The target is the small ribosomal subunit protein uS8c from Tetradesmus obliquus.

Target sequence: MVNDTISDMLTRIRNASMVKKSTVLIPFTKMNQKIAQILEKEGFIQSFFLEEDSKMLVLKFKYRSKKTSNAKTKESCITNLKRISKPGLRIYTNSQDIPRVLGGAGILILSTSVGILTDREARALGVGGEILCSIW

Starting minibinder sequence: DLEEEEEEQEEIMERVEKFFEKHGSTRDAQQIAAIVLTMPNDPEEARRTFSSLRRKFKSPILQELIDSLEEVYFQ

Predicted starting complex, target first:
Amino acid sequence: MVNDTISDMLTRIRNASMVKKSTVLIPFTKMNQKIAQILEKEGFIQSFFLEEDSKMLVLKFKYRSKKTSNAKTKESCITNLKRISKPGLRIYTNSQDIPRVLGGAGILILSTSVGILTDREARALGVGGEILCSIW
Amino acid sequence: DLEEEEEEQEEIMERVEKFFEKHGSTRDAQQIAAIVLTMPNDPEEARRTFSSLRRKFKSPILQELIDSLEEVYFQ
Repeated sequence: MVNDTISDMLTRIRNASMVKKSTVLIPFTKMNQKIAQILEKEGFIQSFFLEEDSKMLVLKFKYRSKKTSNAKTKESCITNLKRISKPGLRIYTNSQDIPRVLGGAGILILSTSVGILTDREARALGVGGEILCSIW
Repeated sequence: DLEEEEEEQEEIMERVEKFFEKHGSTRDAQQIAAIVLTMPNDPEEARRTFSSLRRKFKSPILQELIDSLEEVYFQ
């Protein structure tokens, strides 16, 4: 049994991205689906869909071309993912105190009274909440 | 180095957890934790962040928290 399904999702994404897979399979939860929706909207993944038979979210990675000295390689559009709040240690913020990731180049995902939002959306609505994770 | 970053993140979380257990998860302590846990792994950015936290949060208990978290990055 997985006690922190968000941490499991982030670990699966990190591992698959590091080895440059085309897709990653994530066990479905409503929360993980909402996180996937944000990742797609913010441009960190190409797309996702729910495979009904297996109850797995299938995330398609987005890569960009990167030229190093003598080689042409692909670089994931996701540089890093961090779990912030976890079971046993919840991290909250007011709307006024929401941290900025890389001056705004990254995002935070928050659980708020009005839903799962990015840090930008939470500031615009004037709501705070629990900081679930960060991505950049 | 993602492995080093994960070790630092886990250590920060342990120190925050112990602080919350001992002193409570006050609004100011939560703000300090949120800032440190979400900051980039850049030494100059970290120095500016800890300096700013010390200017903003003057109580001795919060200064103890800030000092404890800074140790993870600048031992």

All structures and outcomes described here are model predictions, and none has been checked by experiment.

Round 1 applies E6L/Q9H to the binder's first helix and yields a predicted gain over the starting design. Leu6 replaces a salt bridge to target Arg14 with nonpolar contact. His9 lies against target Lys82, as Gln9 did, and adds a hydrogen bond to the Arg83 backbone, while binder Met13 loses contact with Ile84. The new bond may help anchor the helix, but the edits are not separated. This design becomes the reference.

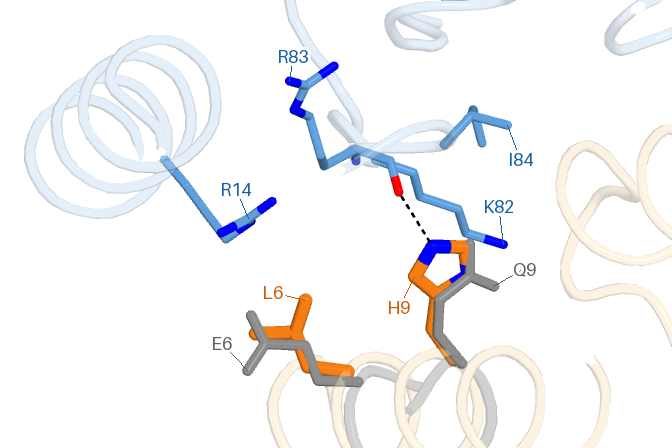
Q9H/E6L beside target Arg14, Lys82, Arg83 and Ile84, with old side chains gray, new ones orange and target residues blue. Throughout, dashed lines are the polar contacts of just the one model drawn; the discussion ignores those that don't recur across predictions.

In round 2, R27T/A33I in helix 2 underperforms badly in silico and is discarded. Arg27 formed a salt bridge with target Asp97, whereas the short, neutral Thr27 only grazes Asn94. Ile33 makes no more of target Ile91 than alanine did, and binder Phe20 loses its contact there. Both the missing charge pair and crowding by Ile33 are plausible causes.

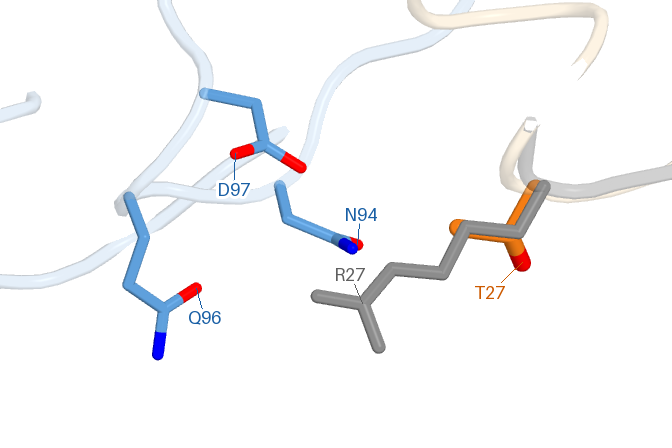
R27T with target Asn94, Gln96 and Asp97.

Round 3, V16I/E17A/T38I, outperforms the reference in silico and replaces it. In helix 1, Ile16 retains valine's contact with target Leu89, while Ala17 touches that residue more lightly than glutamate did. In helix 2, Thr38 met target Ile84 and Leu108; Ile38 meets Ile84, Pro99 and Val101. A fully nonpolar side chain probably suits this hydrophobic patch, although the gain belongs to the edits jointly.

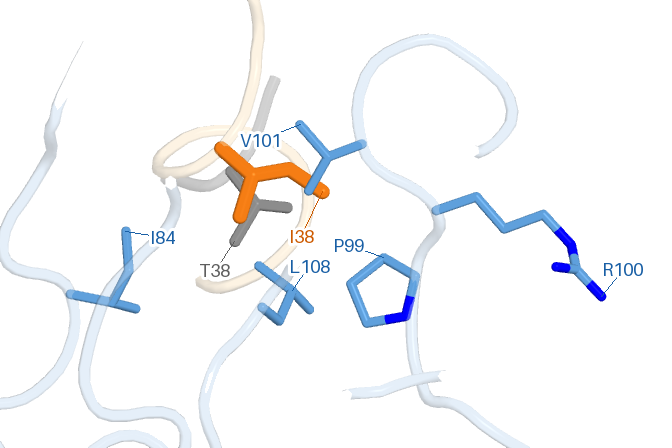
T38I among target Ile84, Pro99, Arg100, Val101 and Leu108.

R15A/N41D, in round 4, makes no appreciable predicted difference and is not kept. Neither position, in helix 1 and the loop after helix 2 respectively, engages the target consistently with either side chain.

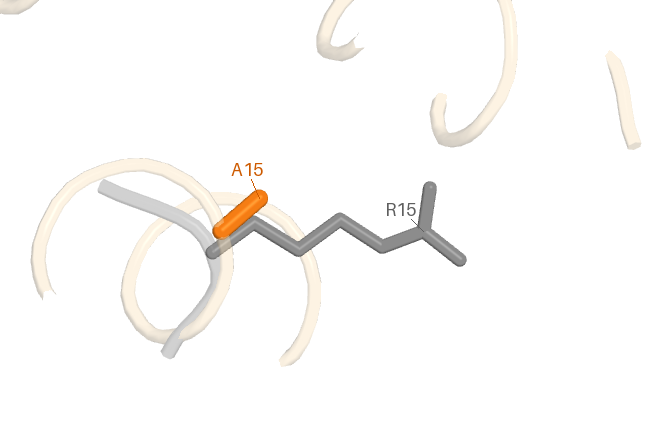
R15A, with no target residue close enough to draw.

Round 5 introduces I35F/I38L, at a large predicted loss. Phe35 in helix 2 rests against target Pro99, which Ile35 only brushed. Leu38 keeps Ile84 and Pro99 but exchanges Val101 for Leu108. The contacts alone do not explain so large a drop; the ring's bulk or leucine's different branching may fit poorly. The reference keeps both isoleucines.

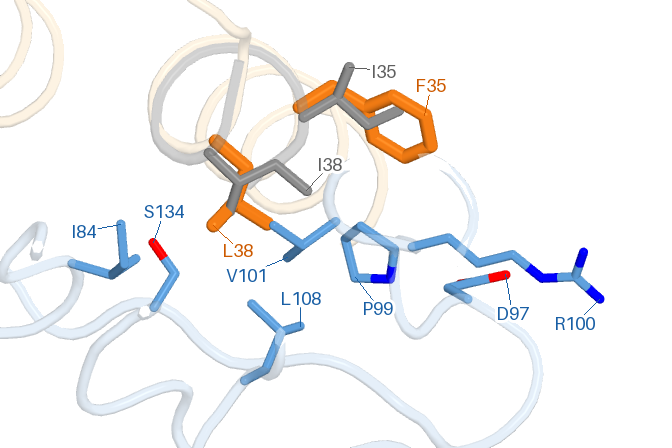
I38L/I35F near target Ile84, Asp97, Pro99, Val101 and Leu108.

In round 6, L6E/F20W underperforms in silico and is dropped. Glu6 restores the salt bridge to target Arg14, which Leu6 touches only lightly in the reference. Phe20 in helix 1 spanned target Leu89 and Ile91, but Trp20 meets only Leu89. Binder Met13 regains Ile84, while hydrogen bonds from binder Glu5 to Asn80 and from Gln30 to the Arg90 backbone disappear. The larger ring may shift the helices, though either edit could be responsible.

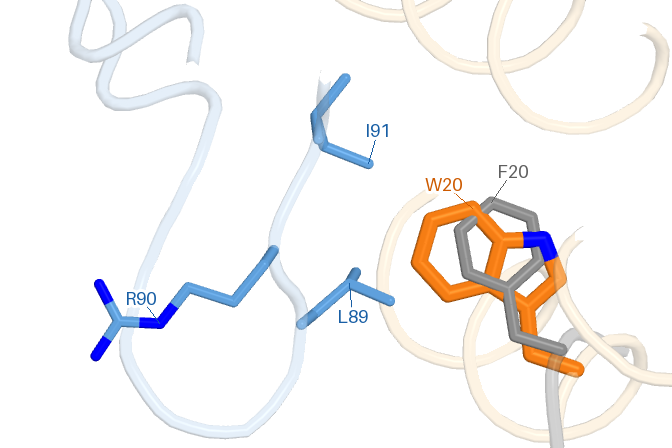
F20W beside target Leu89, Arg90 and Ile91.

Round 7 tests L6F/A34D and returns a large predicted loss, leaving the reference in place. The variant cannot be positioned reliably on the target, so its contacts are unknown. Leu6 lay at the edge of target Arg14, and Ala34 in helix 2 sat just within reach of Ile91, Pro99 and Ile131. Burying a carboxylate among these nonpolar residues would be costly, but Phe6 may also contribute.

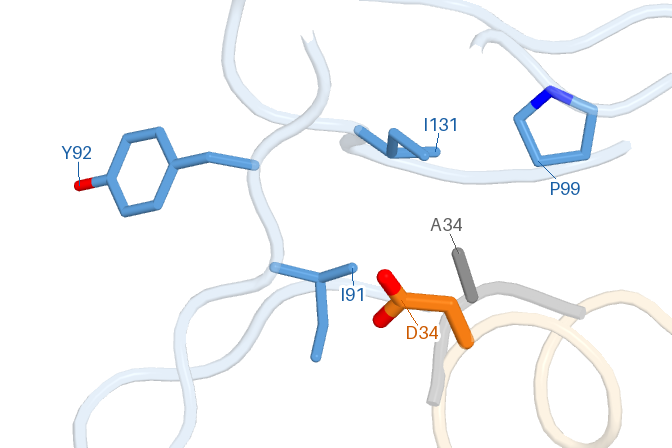
A34D near target Ile91, Tyr92, Pro99 and Ile131.

A predicted loss follows M13W/A17N in round 8, and neither edit is retained. Met13 in helix 1 lay against target Lys86 and Leu89; Trp13 also reaches Arg83 and Ile84, hydrogen-bonding to the latter's backbone. Asn17 meets Leu89 more fully than alanine did. However, binder Gln30 loses its bond to Arg90 and Ile38 loses Val101, suggesting that added bulk on helix 1 disturbs the seating of helix 2.

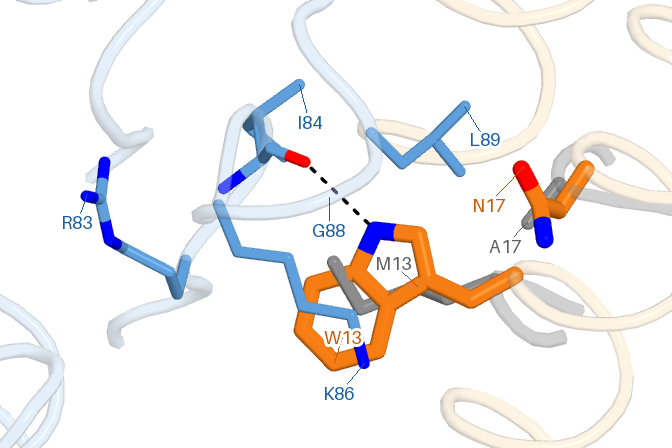
M13W/A17N with target Arg83, Ile84, Lys86, Gly88 and Leu89.

Round 9, E5R/Q30N, falls far below the reference in silico and is set aside. No dependable binding geometry emerges. In the reference, Glu5 in helix 1 hydrogen-bonds to target Asn80, and Gln30 in helix 2 bonds to the Arg90 and Tyr92 backbone while lying against Ile91. Asparagine may be too short to reach that backbone, and Arg5 brings positive charge toward an already basic surface.

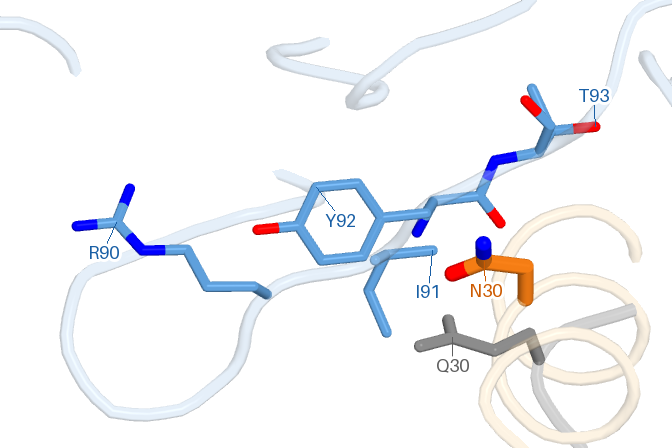
Q30N laid onto the earlier design's pose, with target Arg90, Ile91, Tyr92 and Thr93.

With M13Q/E14D, round 10 produces a predicted gain and a new reference. Gln13 preserves methionine's contacts with target Lys86 and Leu89 and adds hydrogen bonds to Lys86 and the Arg83 backbone, although binder Glu10 loses its salt bridge to Lys86. Position 14, also in helix 1, has no persistent target contact before or after. Gln13 is therefore the likelier contributor, offering a polar tip with little change in size.

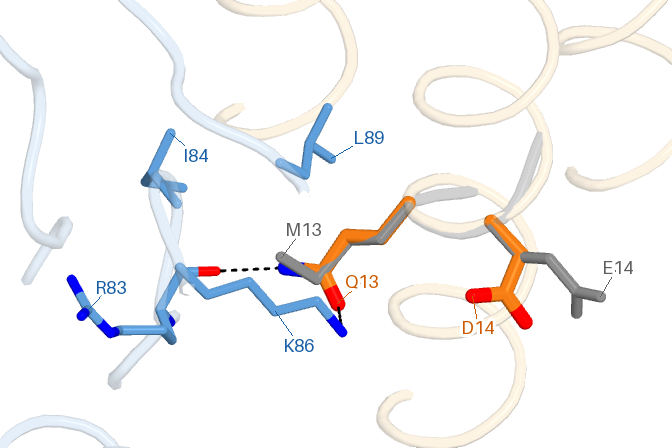
M13Q/E14D near target Arg83, Ile84, Lys86 and Leu89.

Round 11, A29L/N41D, leaves the prediction essentially level and is not adopted. Position 29 lies in helix 2, but neither alanine nor leucine settles against the target, and position 41 again stays clear.

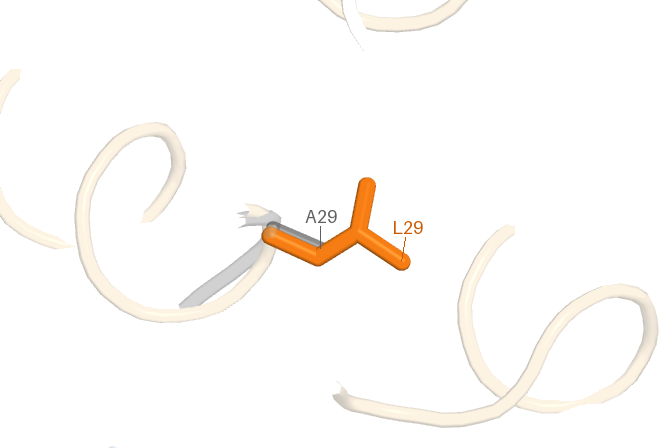
A29L, with no target residue within drawing range.

L2E/L62N is likewise neutral in silico in round 12, so the reference stands. Leu2, at the start of helix 1, rested on target Arg14 and Met18, which Glu2 merely skims. Position 62 in helix 4 has no lasting target contact, and binder Gln30 slips off Ile91. The packing at the helix tip appears dispensable.

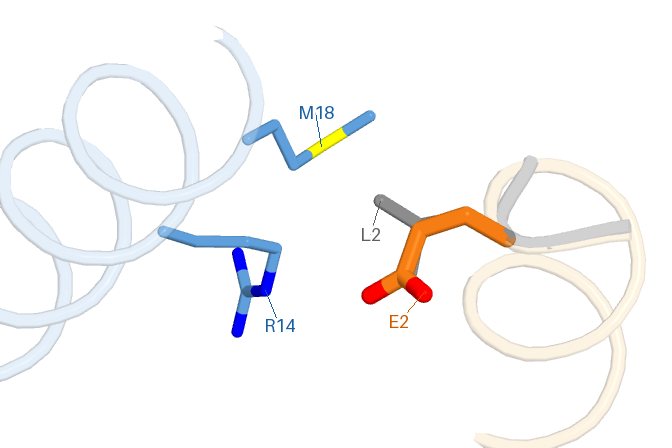
L2E beside target Arg14 and Met18.

Round 13 pairs Q30E/L37K, which brings a large predicted loss and is rejected. The model finds no trustworthy placement for this variant. Glutamate matches the length of Gln30 but cannot donate a hydrogen bond to a backbone carbonyl around target Arg90 and Tyr92. Lys37 puts a charge where leucine, in helix 2, covered target Ile84 and Ile91. Either change could undo the fit.

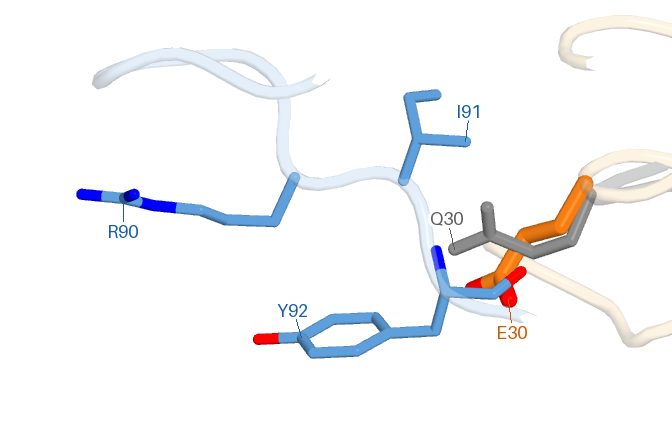
Q30E laid onto the earlier design's pose, with target Arg90, Ile91 and Tyr92.

In round 14, S25A/N41D performs on a par with the reference in silico and is not carried forward. Both loop positions remain without stable target contacts. Binder Gln30 loses its Arg90 bond and Ile91 contact, so these particular interactions seem able to lapse at little cost.

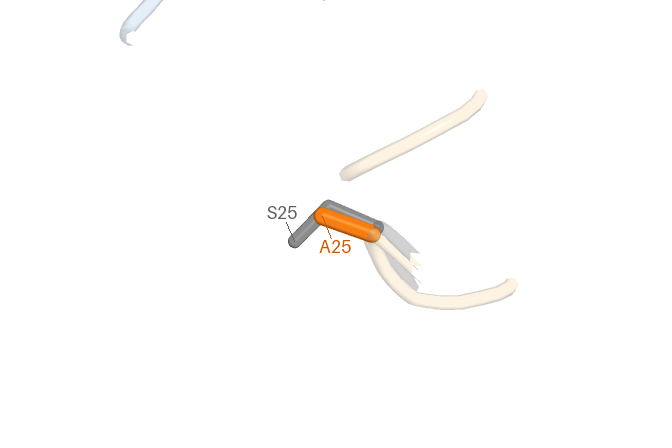
S25A, with no target residue near enough to show.

Round 15, A29L/S51A, brings neither a predicted gain nor a loss, and the reference is unchanged. Position 29 and position 51, in helix 3, stay off the interface. Binder Pro40 picks up target Trp136 without evident benefit.

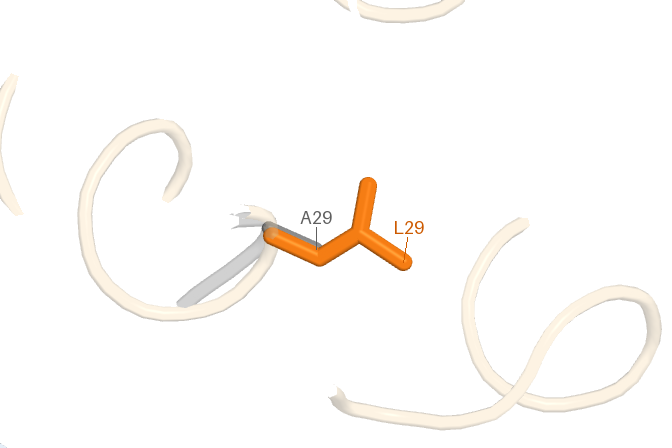
A29L, with no target residue close enough to appear.

The prediction also holds steady for Q31M/K58R in round 16, and the pair is not kept. Met31 in helix 2 leans on target Asp97 as glutamine did, suggesting that the amide is not needed. Loop position 58 forms no regular target contact as lysine or arginine.

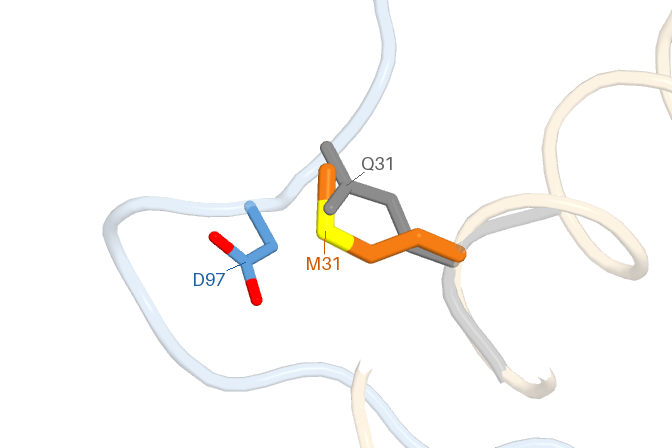
Q31M beside target Asp97.

Round 17, L2Y/H9D, underperforms in silico and is discarded. Tyr2 keeps leucine's contact with target Arg14 and adds a hydrogen bond to it, but loses Met18. Asp9 forms a salt bridge with Lys82, giving up histidine's packing there and its bond to the Arg83 backbone. Binder Gln13 also loses its Arg83 bond, Met39 its backbone bond to Lys82, and Leu6 its contact with Arg14. The new polar pairs apparently fail to compensate for a loosened hold on this target strand.

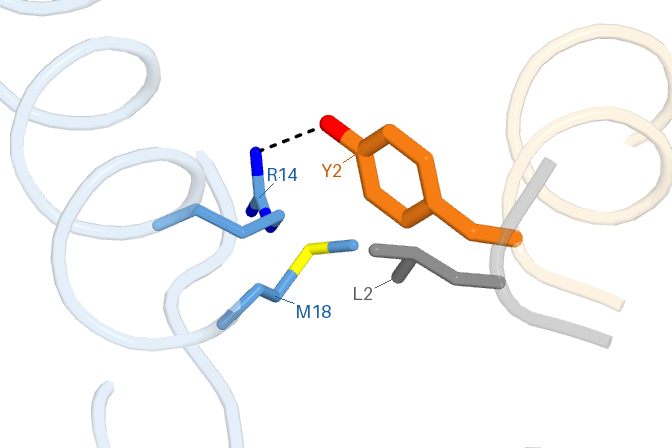
L2Y beside target Arg14 and Met18.

The best design is the round 10 reference, carrying E6L/Q9H/M13Q/E14D/V16I/E17A/T38I. It far outperforms the starting design in silico, and its interface is predicted with confidence.

Final sequence: DLEEELEEHEEIQDRIAKFFEKHGSTRDAQQIAAIVLIMPNDPEEARRTFSSLRRKFKSPILQELIDSLEEVYFQ

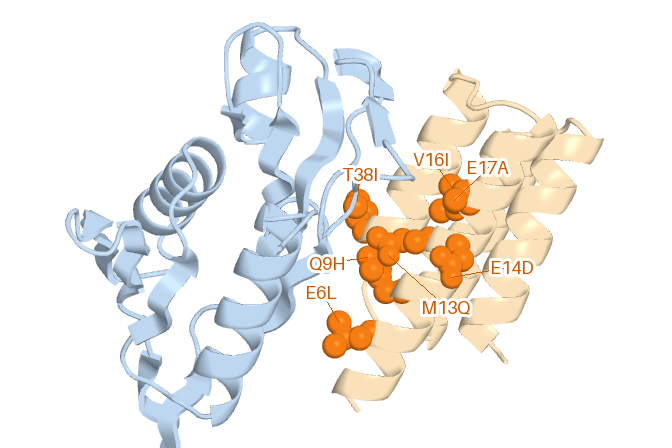
The final complex, with the target pale blue, the binder pale orange and side chains that differ from the start as orange spheres.

The predictions favor a binder that covers the target's nonpolar residues and hydrogen-bonds to the backbone beside them. Binder Ile16 and Phe20, with a small Ala17, cover target Leu89, and Phe20 extends to Ile91. Leu37 and Ile38 supply aliphatic side chains for the patch spanning target Ile84, Ile91, Pro99, Val101 and Leu108. His9, Gln13 and Gln30 provide neutral polar groups that reach the backbone of target Arg83, Arg90 and Tyr92, supported by the backbone bond from Met39 to Lys82. A positive Arg27 complements target Asp97.

Because edits came in groups, individual preferences remain inferences. The predictions argue against charges at binder positions 34 and 37, shortening or charging Gln30, removing the charge at 27, and larger aromatic rings at 13, 20 and 35. Variants gaining salt bridges to target Arg14 or Lys82 also fare worse, despite the complementary charge. Changes at positions away from the interface, including 15, 25, 29, 41, 51, 58 and 62, leave predicted binding much as it was.